Side-chain swaps in a minibinder against the regulatory protein MarR

The target was the regulatory protein MarR from Sphingobacteriaceae.

Target sequence: MDFYRPPGYLIFGSRLRRLSEYYISELNSVYQQLGIPFDTSWFSFFYILSKTEDISLVDLSNRLQISHSSVSQMIHNLRRKKLVKSVRDKQDGRKQVVTLTKLGRKMLDDIKPVWKSIESVMSAFEAEEESLTGFLERLSKLENALKAKPLGECILADMQLAH

Starting binder sequence: MTPLEREYKRLARFYEYLESALEAIIDDLNKILASGGDDGDDRDKIAQDEAEIAETRQQLPETASAMAAVYALMQ

All structures here were computed, and every statement about binding was inferred from them rather than measured.

Design 1. With two swaps in the starting binder, F to G at position 14 and E to K at position 52, predicted binding deteriorated sharply. F14, on the binder's first helix, had grazed target G35, while E52, on the second, had formed a salt bridge with target R80. The variant could not be placed reliably on the target. Glycine may have weakened the helix, or lysine may have repelled the arginine, but the effects could not be separated. The start remained the working design.

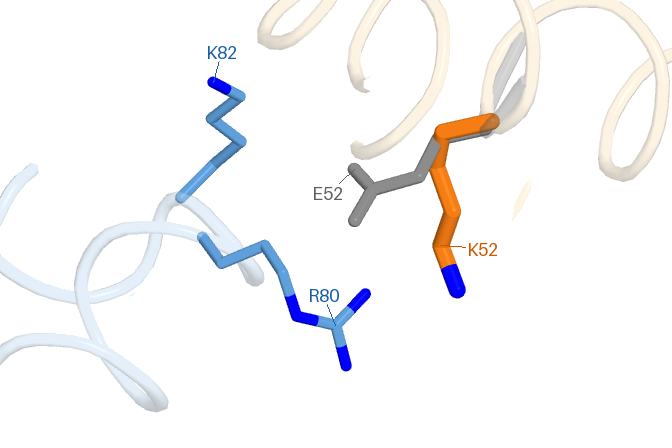
E to K at position 52, laid onto the earlier pose near target R80 and K82, with the old side chain gray, the new one orange and target residues blue. Throughout, dashed lines are the polar contacts of just the one model drawn; some don't hold up in repeat predictions, and the text doesn't count them.

Design 2. Introducing A to E at position 21 and E to M at position 52 greatly loosened the modelled grip. Binder A21 had lightly touched target L103, so glutamate probably brought a charge beside a hydrophobic side chain, while methionine could not keep the bridge to target R80. No dependable binding arrangement emerged to distinguish these explanations, and both swaps were dropped.

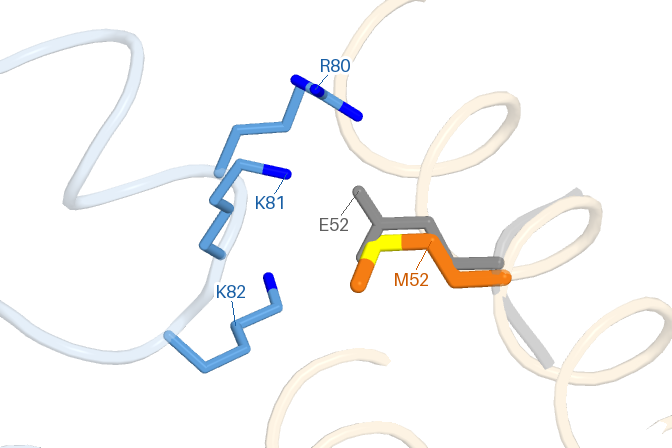
E to M at position 52, laid onto the earlier pose near target R80, K81 and K82.

Design 3. The variant with D to Q at position 28 was expected to bind on par with the working design. Binder D28 had formed a salt bridge with K82 in a target loop. The neutral amide hydrogen-bonded to the same lysine, apparently an adequate substitute, and binder E16 gained contact with target K106. The swap was not kept.

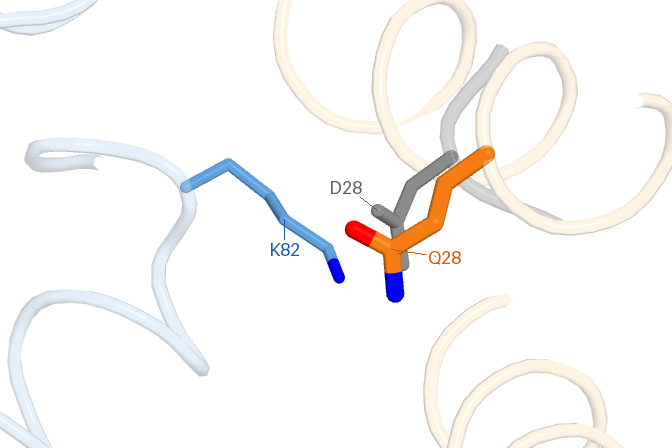
D to Q at position 28, beside target K82.

Design 4. For A to L at position 21, predicted binding improved greatly. Where alanine had scarcely reached target L103, leucine rested against it, and binder E23 gained a salt bridge to target K102. The better hydrophobic fit seemingly outweighed several losses: binder Y17's hydrogen bond to target D110, and the contacts of binder Q48 and E52 with target R80. This became the working design.

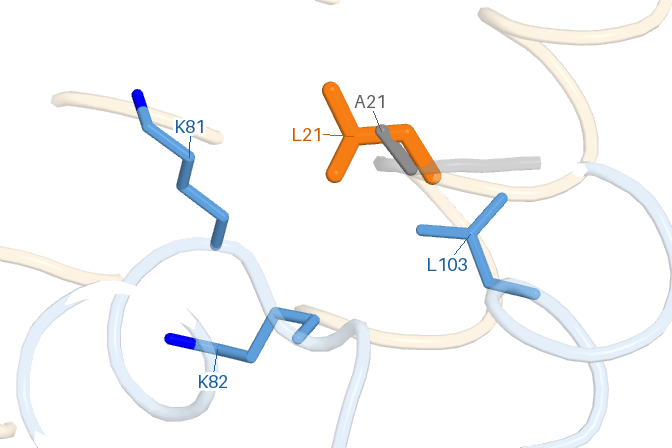
A to L at position 21, with target K81, K82 and L103.

Design 5. Grafting F to I at position 14 onto the working design improved its computed grip. Phenylalanine had only brushed target G35, whereas isoleucine settled against it, perhaps because a compact, branched side chain better fitted the exposed backbone at a glycine. Binder Y17 also gained contact with target I36 and K106 and recovered its hydrogen bond to D110, although binder E23 lost its salt bridge. The swap was carried forward.

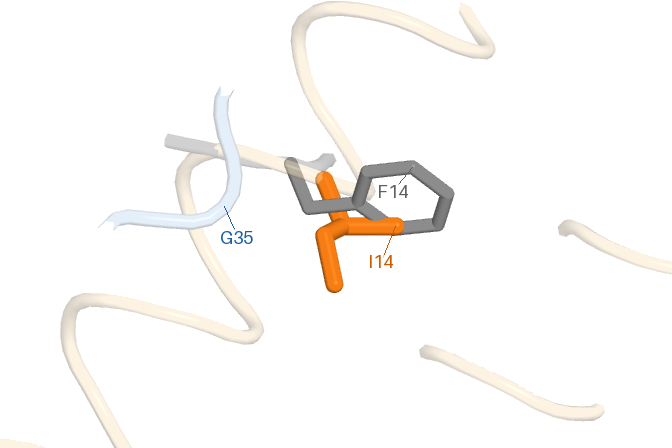
F to I at position 14, beside target G35.

Design 6. The variant with R to M at position 13 and S to I at position 20 was predicted to bind more strongly than the working design. Binder R13 had hydrogen-bonded to the backbone of target L34 and lain against G35 and I36; methionine instead met target G35 and D110. Binder S20 had hardly reached target L103 and K106, whereas isoleucine nestled against both and against K102, whose bridge to binder E23 returned. Added nonpolar contact plausibly helped, though neither swap could be credited alone. Both were kept.

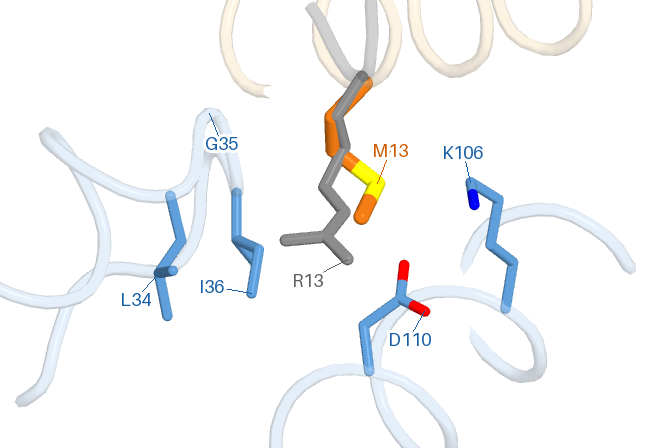
R to M at position 13, with target L34, G35, I36 and D110.

Design 7. For I to V at position 25, predicted binding was essentially unchanged. Both side chains lay against target K82, suggesting that isoleucine's extra carbon added little. The working design retained isoleucine.

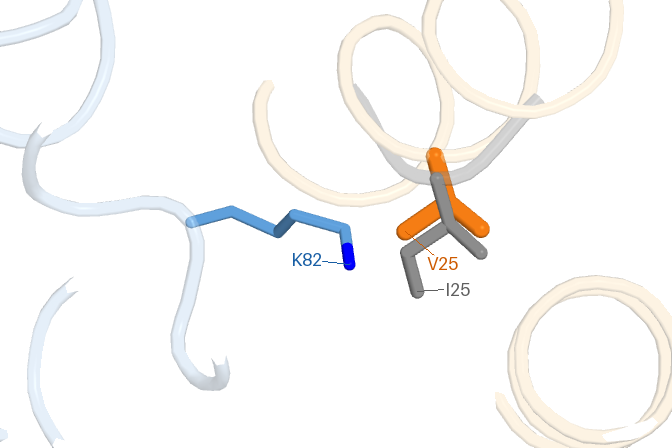
I to V at position 25, beside target K82.

Design 8. Combining L to N at position 21 with E to L at position 23 greatly weakened the modelled hold. Binder L21 had contacted target K82 and L103; asparagine kept only L103, offering it a polar amide. Leucine at position 23 gave up the bridge to target K102 and found no lasting partner, and binder I20 also lost that lysine. Either poorer hydrophobic matching or the missing charge pair could have been responsible. Neither swap was kept.

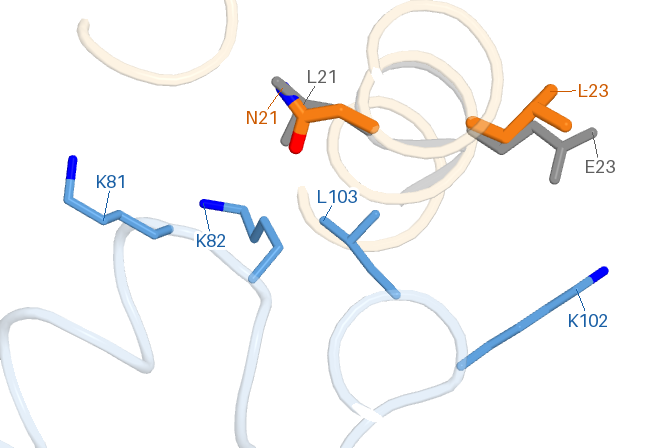
L to N at position 21 and E to L at position 23, with target K82, K102 and L103.

Design 9. The variant with Y to Q at position 17 and I to E at position 25 was expected to bind far more weakly. Binder Y17 had spanned target I36, P37, L103, K106 and M107 and hydrogen-bonded to D110, while binder I25 had touched only target K82. The variant had no trustworthy pose. Loss of the ring seemed the likelier cause, although this pair could not establish that. Both swaps were discarded.

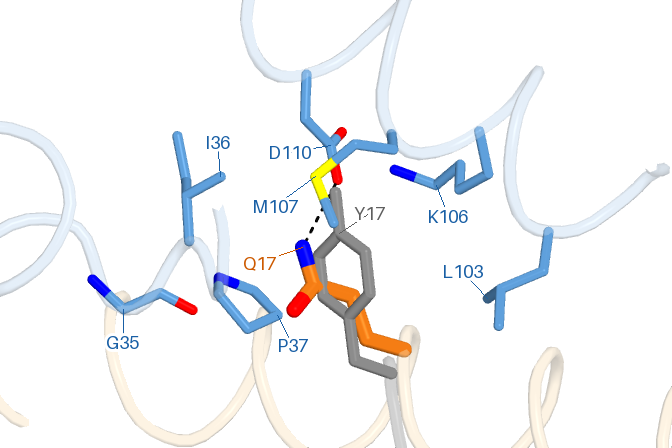
Y to Q at position 17, among target I36, P37, L103, K106, M107 and D110.

Design 10. For E to L at position 16, computed binding deteriorated. Leucine still lay against target K106 but could not reproduce glutamate's salt bridge to it, and binder I20 lost contact with target K102. The lysine apparently favored an opposite charge here over nonpolar contact alone, and glutamate stayed.

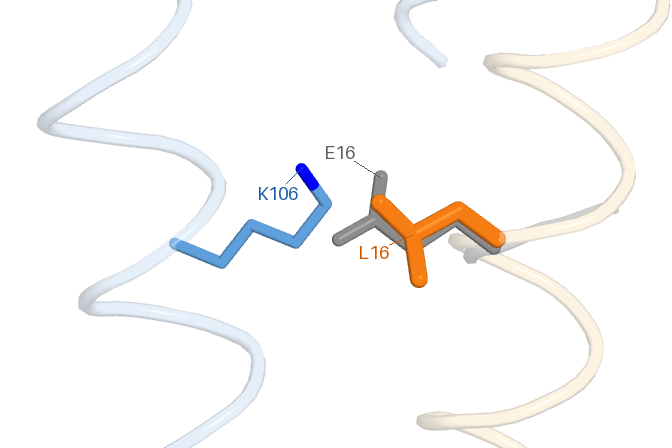
E to L at position 16, beside target K106.

Design 11. Swapping I to M at position 25 left the predicted grip about the same. Methionine only skimmed target K82, where isoleucine had sat closely, and binder D49 lost its salt bridge to that lysine. This part of the interface seemed to tolerate some loosening. The swap was not adopted.

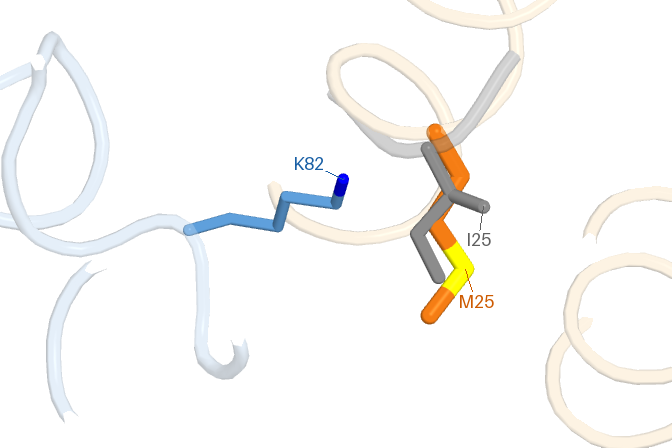
I to M at position 25, beside target K82.

Design 12. The variant with I to E at position 20 and I to L at position 25 was expected to match the working design in binding. Glutamate kept contact with target L103, lost K106 and formed a salt bridge with K102, while leucine preserved the contact with target K82. A charge pair may have compensated for reduced nonpolar contact. The working design stayed as it was.

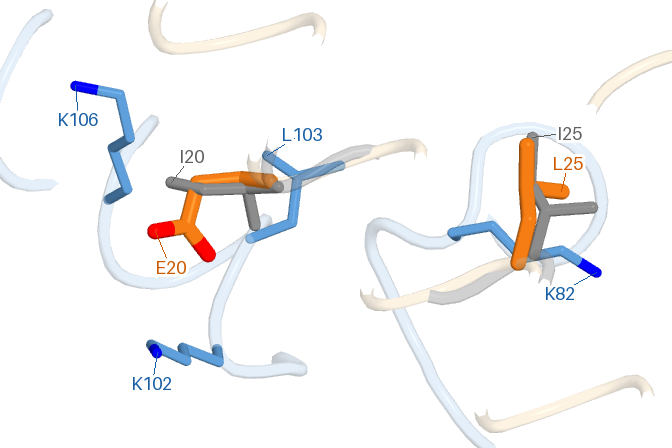
I to E at position 20 and I to L at position 25, with target K82, K102, L103 and K106.

Design 13. With I to W at position 20 and Q to E at position 48, predicted binding fell steeply. Binder I20 had fitted against target K102, L103 and K106, whereas binder Q48 had merely grazed target R80. No convincing complex was obtained. Tryptophan may have been too bulky for isoleucine's place, but this design alone could not assign the loss. Neither swap was retained.

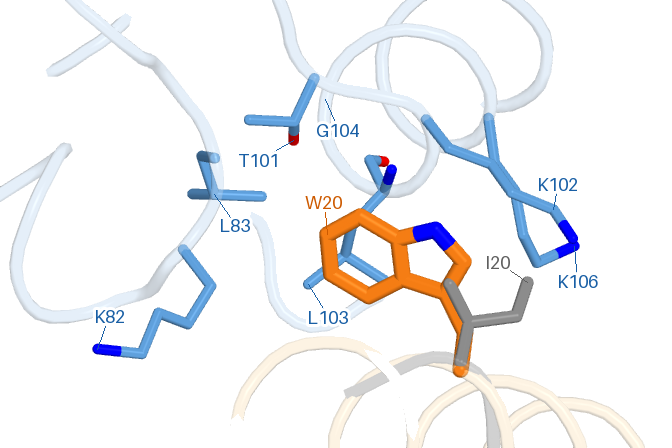
I to W at position 20, laid onto the earlier pose near target K102, L103 and K106.

Design 14. Grafting Q to E at position 48 alone onto the working design left its modelled grip about unchanged. A glancing contact with target R80 became a salt bridge without evident benefit, as often happens when water competes for surface charges. The swap was not kept, but its neutrality pointed to tryptophan as the problem in design 13.

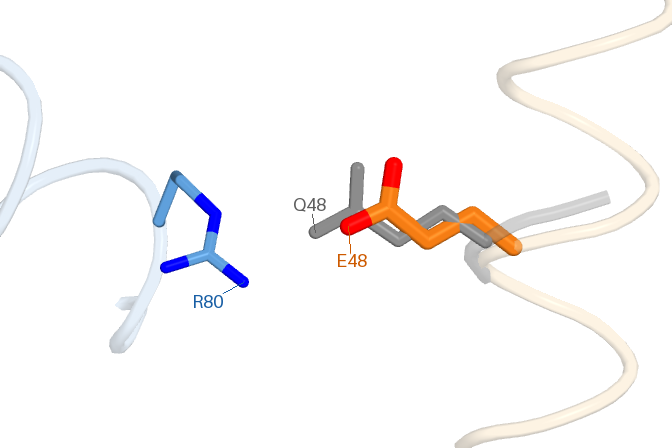
Q to E at position 48, beside target R80.

Design 15. The variant with only Y to Q at position 17 was predicted to bind far more weakly, and it could not be positioned with confidence. Glutamine can hydrogen-bond, but it probably could not replace the broad ring that had linked the target's loop at I36 and P37 to its helix from L103 to D110. This swap was thus enough to cause a loss like that in design 9. Tyrosine stayed.

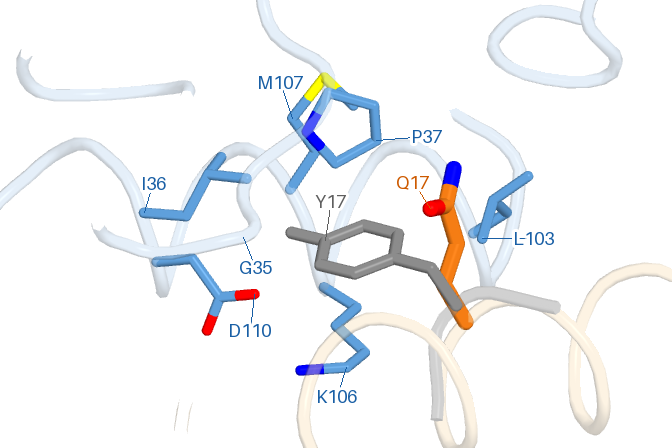
Y to Q at position 17, with target I36, P37, L103, M107 and D110.

Design 16. For E to R at position 16 together with L to E at position 21, computed binding worsened. Arginine still touched target K106 but lost the salt bridge and brought a positive charge near target K102. Glutamate made only faint contact with target L103, where leucine had engaged both L103 and K82, and binder I20 lost target K102. Charge repulsion and lost hydrophobic contact may both have contributed. The pair was dropped.

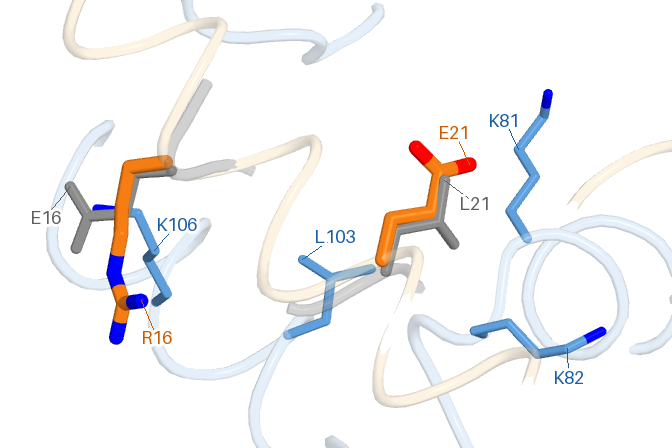
L to E at position 21 and E to R at position 16, with target K82, L103 and K106.

Design 17. Swapping R to I at position 10 greatly loosened the predicted grip. Isoleucine lay against target Q33 and L34 just as arginine had, so the contacts did not explain the result. Arginine was retained.

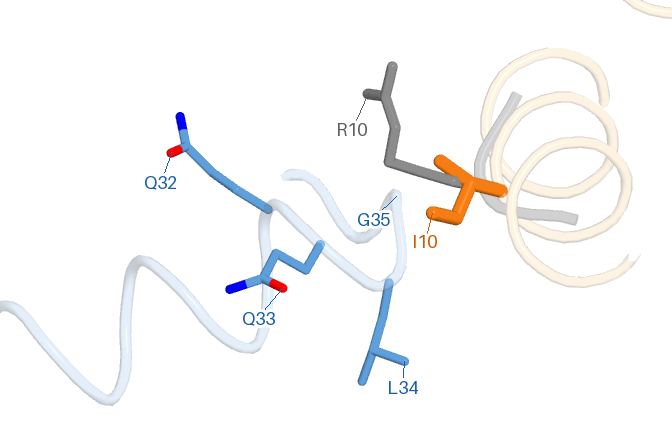
R to I at position 10, with target Q32, Q33, L34 and G35.

Design 18. The variant with R to K at position 43 was expected to bind about as well as the working design. Neither side chain, on the binder's second helix, made persistent contact with the target, and the positive charge was conserved. The swap was not carried forward.

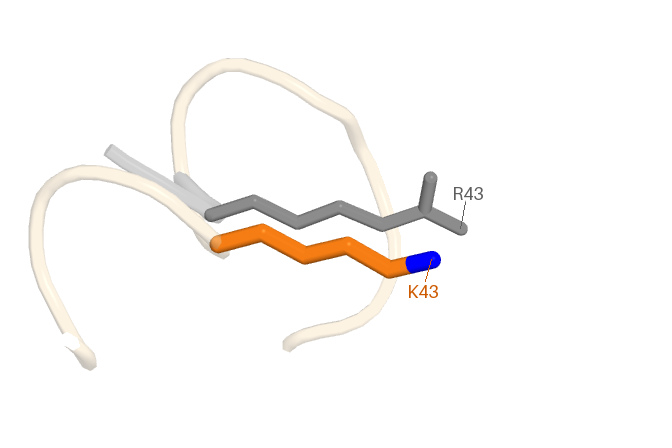
R to K at position 43, with no target residue near enough to be drawn.

The best design overall was design 6, predicted to bind far better than the start. It carried R to M at position 13, F to I at position 14, S to I at position 20 and A to L at position 21.

Final binder sequence: MTPLEREYKRLAMIYEYLEILLEAIIDDLNKILASGGDDGDDRDKIAQDEAEIAETRQQLPETASAMAAVYALMQ

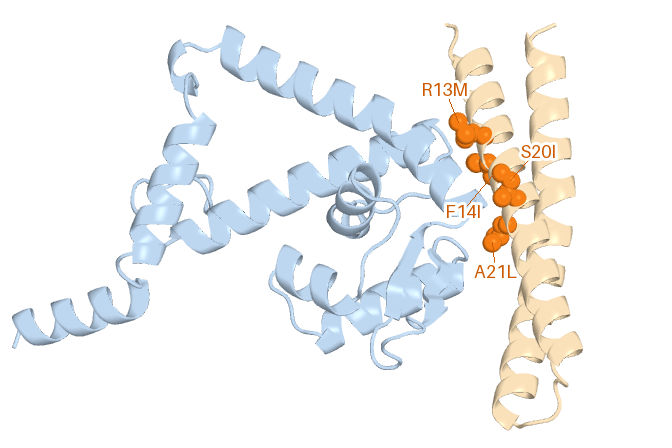
The final complex, with the target pale blue, the binder pale orange and the side chains that differ from the start as orange spheres.

Against this target, the predictions favored an interface carried by the binder's first helix. At its center were an aromatic Y17, spanning the target's loop and helix, and a hydrophobic L21 against target L103. Isoleucine suited position 14, opposite target G35, and M13 and I20 helped as a pair. Position 20 also accepted glutamate, tested alongside leucine at position 25, while position 10 strongly preferred arginine to isoleucine for reasons that remained unclear.

Around that center, acidic binder residues met the target's lysines: E16 paired with K106, E23 with K102, and D28 and D49 with K82. The case for needing the charge was clearest at position 16, whereas the single swaps at positions 25, 28, 43 and 48 made little difference. The predictions argued against replacing the ring at position 17, removing the acid at 16 or placing tryptophan at 20. Less certainly, since they were seen only in pairs, they also disfavored polar residues at position 21, glycine at 14, and removal of the glutamates at 23 and 52.